The target is a putative RNA-binding protein from Trypanosoma brucei, or possibly one domain of it: GSHMRVQVSGLSDETTWHTLKDHLRQAGEVTFCKVFSGGRAVVEFVTPEDAARAITELQASELEGATLFLR

The starting binder is an antibody Fv: VH: EVQLQQSGAEVVRSGASVKLSCTASGFTLSDYFTHWVKQRPEKGLEWIGWIFDEEFIDYVPKFQGKATMTADTSSNTAYLQLSSLTSEDTAVYYCNAEDPKLRRGMEYWGQGTLVTVSA VL: DIVMTQSQKFMSTSVGDRVSITCKASQNILSDLAWYQQKPGQSPKLMIYSASNRYTGVPDRFTGSGSGTDFTLTISNMQSEDLADYFCQQALFAPLTFGAGTKLELK

The two are predicted to dock like this:
Amino acid sequence: GSHMRVQVSGLSDETTWHTLKDHLRQAGEVTFCKVFSGGRAVVEFVTPEDAARAITELQASELEGATLFLR
Amino acid sequence: EVQLQQSGAEVVRSGASVKLSCTASGFTLSDYFTHWVKQRPEKGLEWIGWIFDEEFIDYVPKFQGKATMTADTSSNTAYLQLSSLTSEDTAVYYCNAEDPKLRRGMEYWGQGTLVTVSA
Amino acid sequence: DIVMTQSQKFMSTSVGDRVSITCKASQNILSDLAWYQQKPGQSPKLMIYSASNRYTGVPDRFTGSGSGTDFTLTISNMQSEDLADYFCQQALFAPLTFGAGTKLELK
């Protein structure tokens, strides 16, 4: 498995990969970010430490009016 | 050499199911977004959905229940199953792959599989 | 869903011409637009991504331009091998959607 990948849910319909990537860089550099239907995304960080930081520190964070769930 | 090889043409009865395959060579399919696209002459290209790493799956709502995408990492093969076939399902079905890191869209395309649904 | 409109279904052209194919999105898609070429009996081929970037091996006579809602694929000095269907496709929001295509034909 990839310890650098994070699943995101709860996204607003307005959220794009651009805005999600910008939000997630608070935890580290993102190698890719893909938004798909149902307010979901898959994101990969450069390091597993940054992915773990995203899950803990950006959990329940707000983006474009929505509360995010990361795992 | 990068290649996606799709299974051969199918003629199937209305109400039946069919399972199409798409095998990658020259790259690891589970590292790419695999998309499935339906093409009919009058309806153009329709995106069915995508699958990534066997786990991350998204369908267009109209294809929910109609299409089932799966993948087998050990055989480097993606599958599209179509159920409860009707004449509306007669089309060419393409698999294609998108590199998640390069964001260049649907870069590698299979040759397409024609499905013909008979009464 | 984002509707991608290619207003011209057919375009008549001659070898050597400058041809411009347009594509309009029903809402802002930034620059997340791709162009594909499809010849009869073949699968689509990626030509342009991110609105203006040529894919590997695509001749420089193909130029993509635009952002937001209005996009153009321009072929300068059109060649006989450029006769094909051309589709735009937005990649910003799921579901990913394609234009209906523009077929280039000889006069």
């Amino acid at each position: 498995g990839s310890h650098m990948r994070v699943q995101v849910s709860g996204l607003s319909d307005e959220t794009t990969w651009h805005t999600l990537k910008d939000h997630l860089r608070q935890a580290g550099e993102v190698t890719f970010c893909k938004v798909f239907s149902g307010g979901r995304a898959v994101v990969e960080f450069v390091t597993p430490e940054d992915a773990a930081r995203a899950i803990t520190e950006l959990q329940a964070s707000e983006l474009e009016g929505a509360t995010l769930f990361l795992r | 050499e990068v290649q996606l090889q799709q299974s051969g043409a199918e003629v199937v009865r209305s109400g039946a199911s069919v399972k199409l395959s798409c095998t990658a060579s020259g790259f690891t399919l589970s590292d790419y977004f695999t998309h499935w696209v339906k093409q009919r002459p009058e309806k153009g290209l329709e995106w069915i959905g995508w699958i990534f790493d066997e786990e991350f799956i998204d369908y267009v709502p109209k294809f929910q229940g109609k299409a089932t995408m799966t993948a087998d990492t050990s055989s480097n093969t993606a599958y599209l199953q179509l159920s409860s076939l009707t004449s509306e399902d007669t089309a060419v079905y393409y698999c294609n792959a998108e590199d998640p890191k390069l964001r260049r869209g649907m870069e590698y395309w299979g040759q397409g599989t024609l499905v013909t649904v008979s009464a | 869903d984002i509707v991608m409109t290619q207003s011209q279904k057919f375009m008549s052209t001659s070898v050597g011409d400058r041809v411009s194919i347009t594509c309009k999105a029903s809402q802002n898609i930034l620059s997340d637009l791709a162009w594909y070429q499809q010849k009869p009996g073949q699968s689509p081929k990626l030509m342009i991504y991110s609105a203006s970037n040529r894919y590997t091996g695509v001749p420089d006579r193909f130029t993509g331009s635009g952002s937001g809602t209005d996009f153009t694929l321009t072929i300068s000095n059109m060649q006989s091998e450029d006769l094909a269907d051309y589709f735009c496709q937005q990649a910003l929001f799921a579901p990913l959607t394609f234009g209906a295509g523009t077929k280039l034909e000889l006069k």

The site spans a β-sheet face, which includes R5, F32, K34, F36, S37 and R40, and continues over the loop from D13 to T16 and a helix bearing W17, H18 and K21. Binder residues take the prefix H: for the heavy chain or L: for the light chain, and target residues take none. Numbering is sequential along each chain rather than by an antibody scheme.

Each design is compared with its parent, the best variant up to that point. All structures and effects on binding are computational judgments of a predicted interface, not measurements.

Relative to the starting parent, H:K101R is predicted to weaken the association with the target. The CDR-H3 lysine lies against F32 and forms a salt bridge with E44. Arginine keeps the charge but ends in a broad, flat group that may fit less well here. The variant has no reliable pose in which to check this.

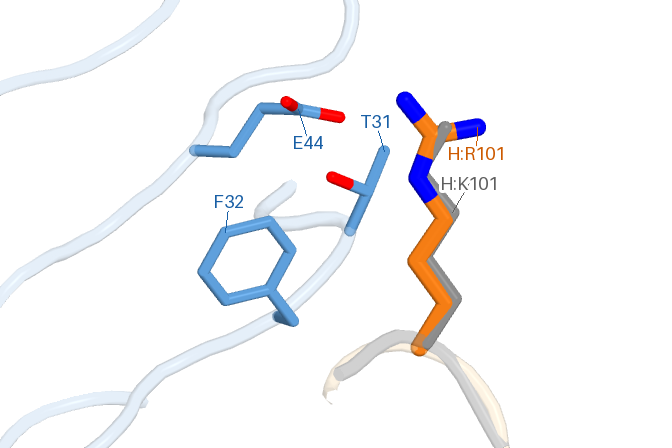
H:K101R laid onto the parent's pose, with the old side chain in gray, the new one in orange and target residues T31, F32 and E44 in blue. Throughout, dashed lines are the polar contacts of just the one model drawn; only those that persist from model to model count as bonds in the text.

With H:D58Y, the modelled association deteriorates sharply. The CDR-H2 aspartate touches F36 and S37, hydrogen-bonds to both the backbone and side chain of S37, and pairs with R40. No dependable pose emerges for the variant, but a large, neutral ring is unlikely to reproduce a network built around a compact carboxylate.

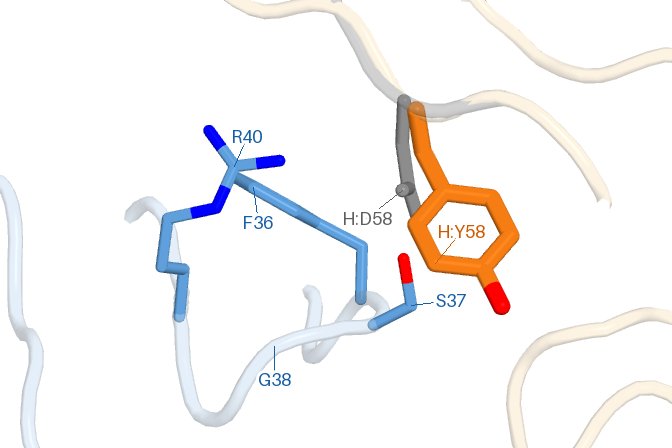
H:D58Y laid onto the parent's pose near F36, S37 and R40.

After H:D31E, the binder is expected to bind more loosely. This CDR-H1 aspartate only grazes R5, and glutamate offers the same charge one methylene farther out. The variant cannot be placed with confidence, and so marginal a contact does not explain the loss.

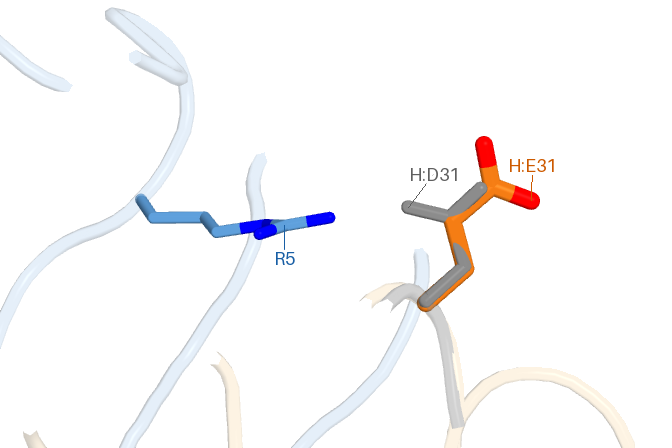
H:D31E laid onto the parent's pose beside R5.

Should the binder carry H:D58W, its predicted affinity falls steeply. The pose is again uncertain. Like tyrosine, tryptophan has no charge to offer R40, and it is probably too bulky for the spot where aspartate bonds to S37.

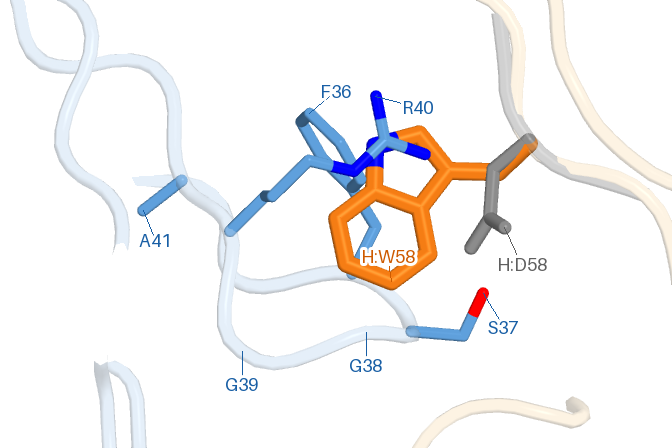
H:D58W laid onto the parent's pose along the stretch from F36 to A41.

Relative to the parent, H:R103Y strengthens the predicted association. The CDR-H3 arginine rests on W17 but brings its positive charge close to that of K21. Tyrosine keeps the W17 contact, removes the likely repulsion and adds a hydrogen bond to the backbone of C33. A neutral ring with a polar tip appears to suit this mixed surface, and the design becomes the parent.

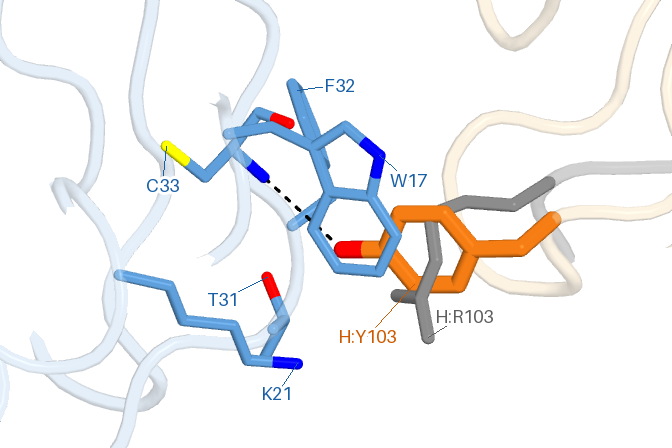
H:R103Y among W17, K21, F32 and C33.

With H:F52I, the computed association worsens. In the parent, this CDR-H2 ring lies against R5 and F32. The variant sits differently on the target, with isoleucine against Q7, F36 and V42 and its backbone hydrogen-bonded to R40. The flat ring may help hold the original arrangement, and the new contacts do not appear to make up for its loss.

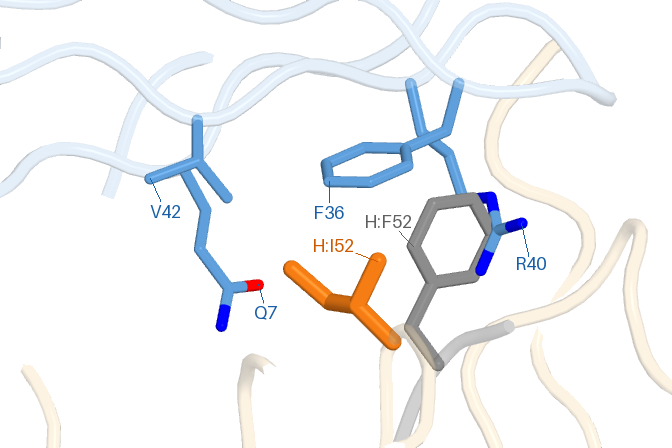
H:F52I near Q7, F36, R40 and V42, with the parent laid onto the variant's pose.

After L:D32Y, the binder is predicted to bind much more loosely. The CDR-L1 aspartate hydrogen-bonds to W17 and H18 on the helix. In the variant the pose changes, and tyrosine meets Q59 and F69, outside the original site. This suggests that the ring cannot take over the carboxylate's role at the helix.

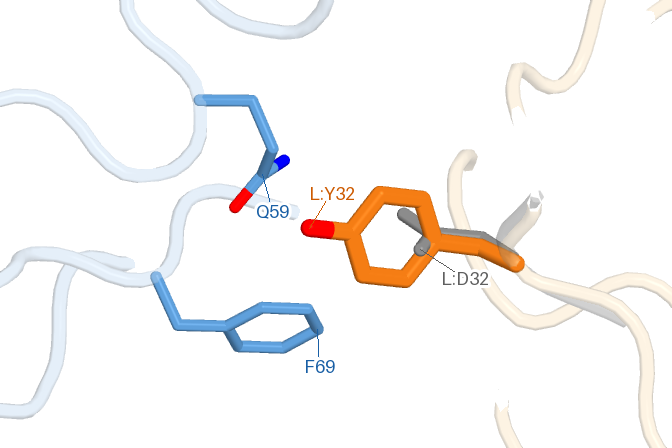
L:D32Y near Q59 and F69, with the parent laid onto the variant's pose.

Should the binder carry L:D32N, its computed affinity drops sharply. Asparagine is nearly the same size as aspartate and still hydrogen-bonds to W17 and H18, while H:D31 gains a salt bridge with R5. The contacts alone therefore do not explain the drop. Charge may be the difference, since a carboxylate generally accepts stronger hydrogen bonds than an amide.

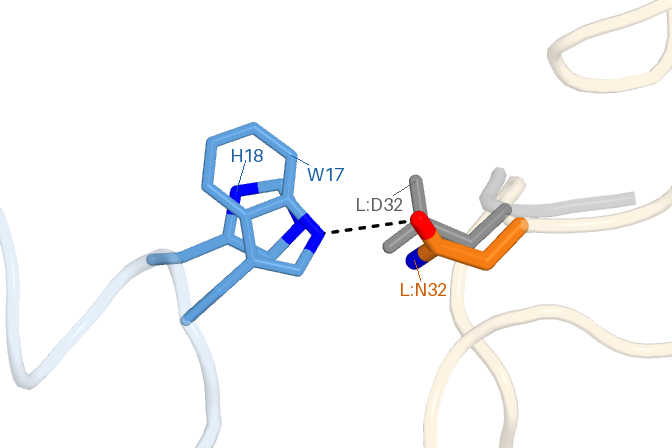
L:D32N beside W17 and H18.

Relative to the parent, L:D32K greatly weakens the modelled association. Lysine puts a long, positive hydrogen-bond donor where a short, negative acceptor faces W17 and H18. No trustworthy pose results, but the outcome agrees with a preference for the carboxylate.

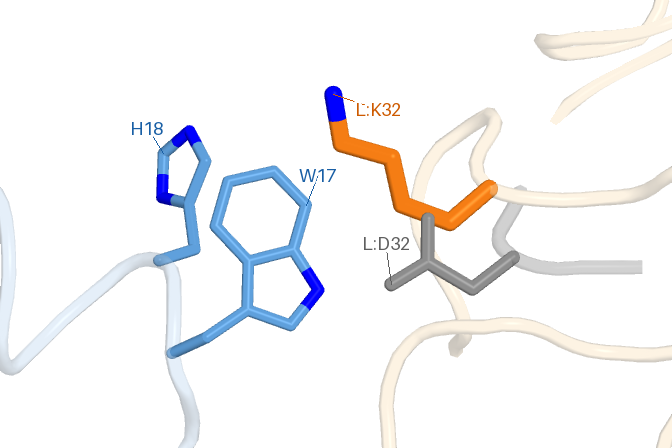
L:D32K with W17 and H18.

With H:E55L + H:E98D + H:K101Q, the predicted association deteriorates. H:E55 only brushes Q7, and leucine finds no lasting contact. The shorter H:D98 keeps the salt bridge to K34. H:Q101 gives up the lysine's contact with F32 and reduces its E44 salt bridge to a hydrogen bond, while H:D31 gains a salt bridge with R5. The lysine is a plausible loss, but the three replacements cannot be judged separately.

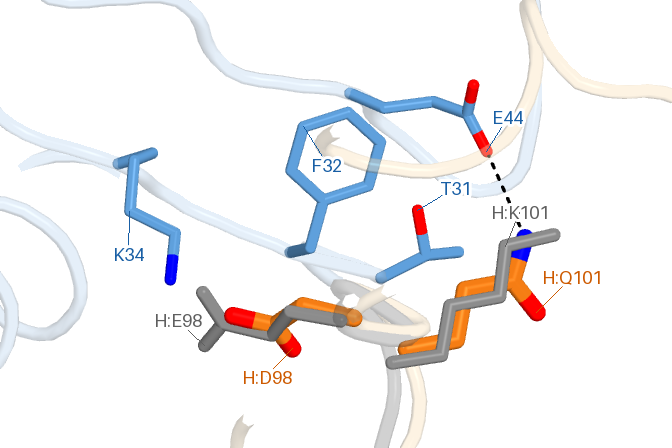
H:K101Q + H:E98D near T31, F32, K34 and E44.

After H:F33R + H:Y59D + H:Y103L, the binder is expected to bind far more loosely. In the parent, H:F33 of CDR-H1 lies against K34, H:Y59 has no stable contact, and H:Y103 engages W17 and the C33 backbone. Arginine could repel K34, and leucine lacks tyrosine's ring and hydroxyl. With three replacements and no reliable pose, the cause remains open.

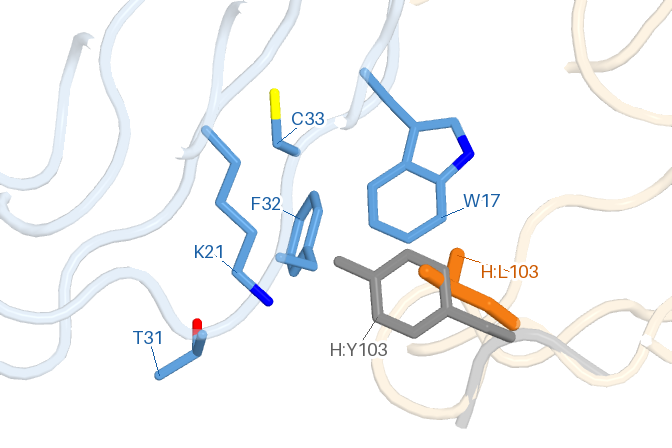
H:Y103L laid onto the parent's pose near W17, K21 and C33.

Should the binder carry L:L92Q, its predicted affinity holds about steady. Glutamine rests on T16 as the CDR-L3 leucine does, so this contact seems not to require a purely hydrophobic side chain. New contacts of H:K101 with T31 and L:F93 with E14 bring no clear benefit, and the parent is retained.

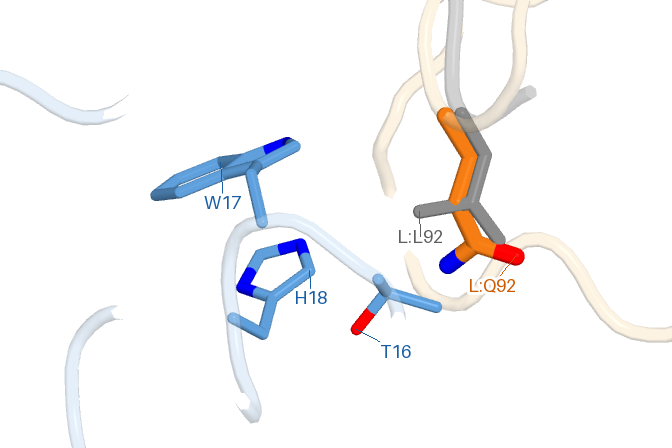
L:L92Q beside T16, W17 and H18.

Relative to the parent, L:F93R strengthens the computed association. Phenylalanine simply leans on T16, whereas arginine hydrogen-bonds to the backbone of D13 and E14. Loops often leave carbonyl oxygens exposed, and a long side chain with several donors is well suited to reach them. The acidity of this loop may also favor a positive charge. The replacement is carried forward alongside H:R103Y.

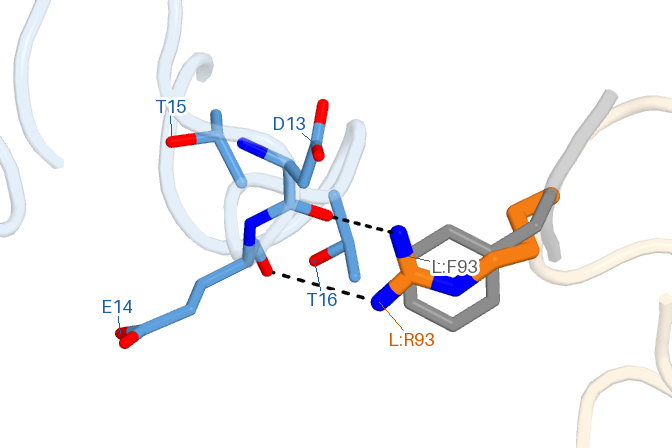
L:F93R along the loop from D13 to T16.

With H:F33D + L:D32W + L:L92E, the modelled association deteriorates badly. H:D33 still touches K34 and forms a salt bridge with it, but the ring's contact with F36 disappears, as does the bridge from H:E98 to K34. L:W32 lies against W17 and H18 without the aspartate's hydrogen bonds. L:E92 keeps T16 and adds a hydrogen bond to H18, and H:K101 takes over from H:Y103 against F32. The new polar contacts apparently fail to repay those lost, though no single replacement can be blamed.

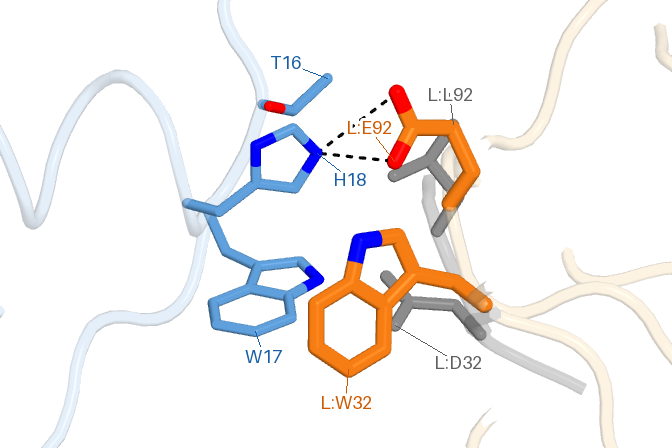
L:L92E + L:D32W beside T16, W17 and H18.

After H:D58Y, now made in the parent carrying H:Y103 and L:R93, the binder is again predicted to bind far more loosely. This time a pose is available. Tyrosine touches F36 but loses the hydrogen bonds to S37 and the salt bridge to R40. Nearby, the H:I57 backbone releases R40, H:F56 leaves Q7 and H:F33 shifts from F36 to F32. New bonds from L:R93 and L:A94 to the backbone of T15 and V35, respectively, do not appear to compensate.

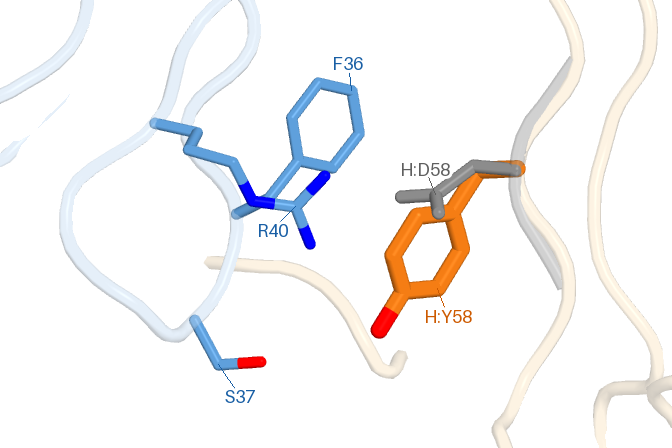
H:D58Y near F36, S37 and R40, with the parent laid onto the variant's pose.

Should the binder carry H:D31Y + L:L92Q + L:A94F, its predicted affinity rises. H:Y31 makes no persistent contact where aspartate grazes R5, and L:Q92 stays on T16. L:F94 reaches S37, whereas the small alanine has no stable partner. Elsewhere, H:Y103 gains a hydrogen bond to K21, the L:A91 backbone gains one to W17, and L:R93 settles against T16. The hydrogen bonds from L:D32 to W17 and from the H:I57 backbone to R40 are lost. Filling space beside S37 may help, especially as L:L92Q alone changes little in an earlier parent, but no design isolates that effect. All three replacements pass into the new parent.

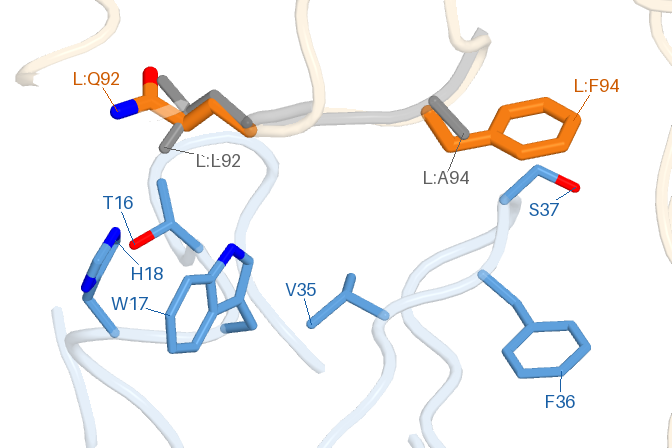
L:L92Q + L:A94F with T16, W17, H18, V35, F36 and S37.

Relative to this parent, H:D58R severely weakens the predicted association. It removes the carboxylate that bonds to S37 and would set a positive charge beside R40. The variant has no dependable pose, but like the aromatic replacements it points to a need for a small, acidic side chain.

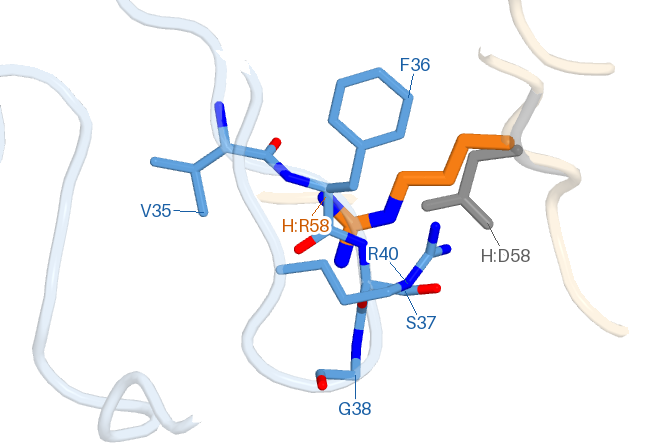
H:D58R laid onto the parent's pose near F36, S37 and R40.

With H:F33L, the computed association deteriorates greatly. Leucine touches K34 and F36, just as phenylalanine does, and H:F52 and H:K101 gain contacts with F36 and F32, respectively. At the helix, however, the hydrogen bonds from H:Y103 to K21 and from L:A91 to W17 disappear, and L:D32 no longer rests on W17. The larger, flatter ring may seat the binder in a way that supports these distant contacts.

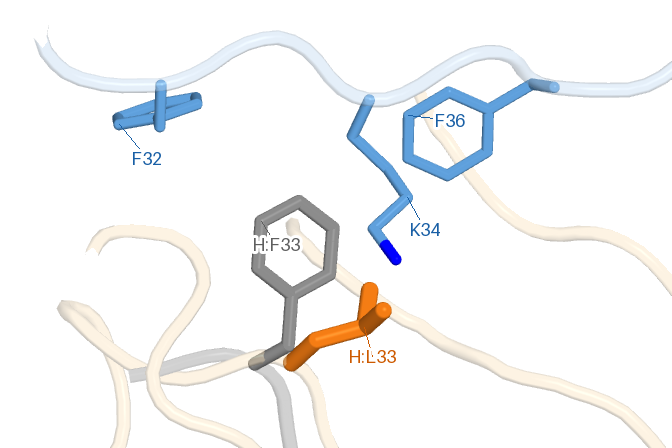
H:F33L beside F32, K34 and F36.

The best design of the series is therefore H:D31Y + H:R103Y + L:L92Q + L:F93R + L:A94F. Its interface is modelled with confidence, and it ranks far above the start in predicted binding.

Its sequence is: VH: EVQLQQSGAEVVRSGASVKLSCTASGFTLSYYFTHWVKQRPEKGLEWIGWIFDEEFIDYVPKFQGKATMTADTSSNTAYLQLSSLTSEDTAVYYCNAEDPKLYRGMEYWGQGTLVTVSA VL: DIVMTQSQKFMSTSVGDRVSITCKASQNILSDLAWYQQKPGQSPKLMIYSASNRYTGVPDRFTGSGSGTDFTLTISNMQSEDLADYFCQQAQRFPLTFGAGTKLELK

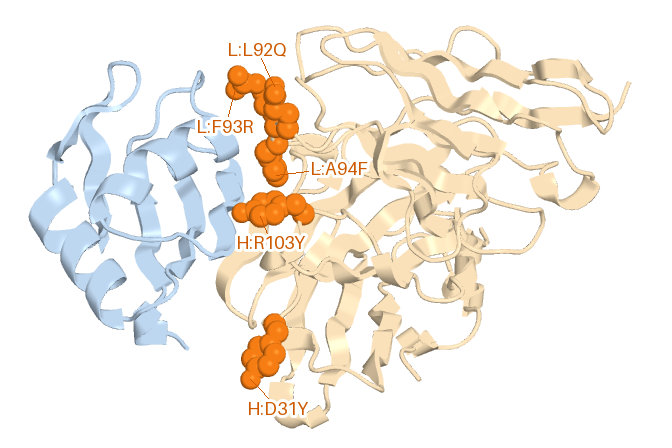
The whole final complex, with the target in pale blue, the binder in pale orange and the side chains that differ from the start as orange spheres.

The predictions favor a binder with a short, acidic side chain on each side of the site: H:D58 against S37 and R40, and L:D32 against W17 and H18. Across the sheet they favor aromatic rings, with H:F33 on K34 and F36 and H:F52 on R5 and F32. H:W50, H:F56 and H:P100 add packing, and H:D53 and H:E98 pair with R5 and K34, although none of these five is varied alone.

Beside W17 and K21, the preferred residue is the neutral, hydrogen-bonding H:Y103. The loop at D13 and E14 is better served by a long, positive donor, L:R93, than by a hydrophobic ring. Either leucine or glutamine suits L:92, and a ring at L:94 belongs to a favorable combination.

The predictions argue against bulk or loss of negative charge at H:58 and L:32, aliphatic substitutes for the rings at H:33 and H:52, and a positive charge next to K21. They also counsel caution with conservative replacements such as H:K101R and H:D31E, and even with those that keep the same target partners, as L:D32N and H:F33L do.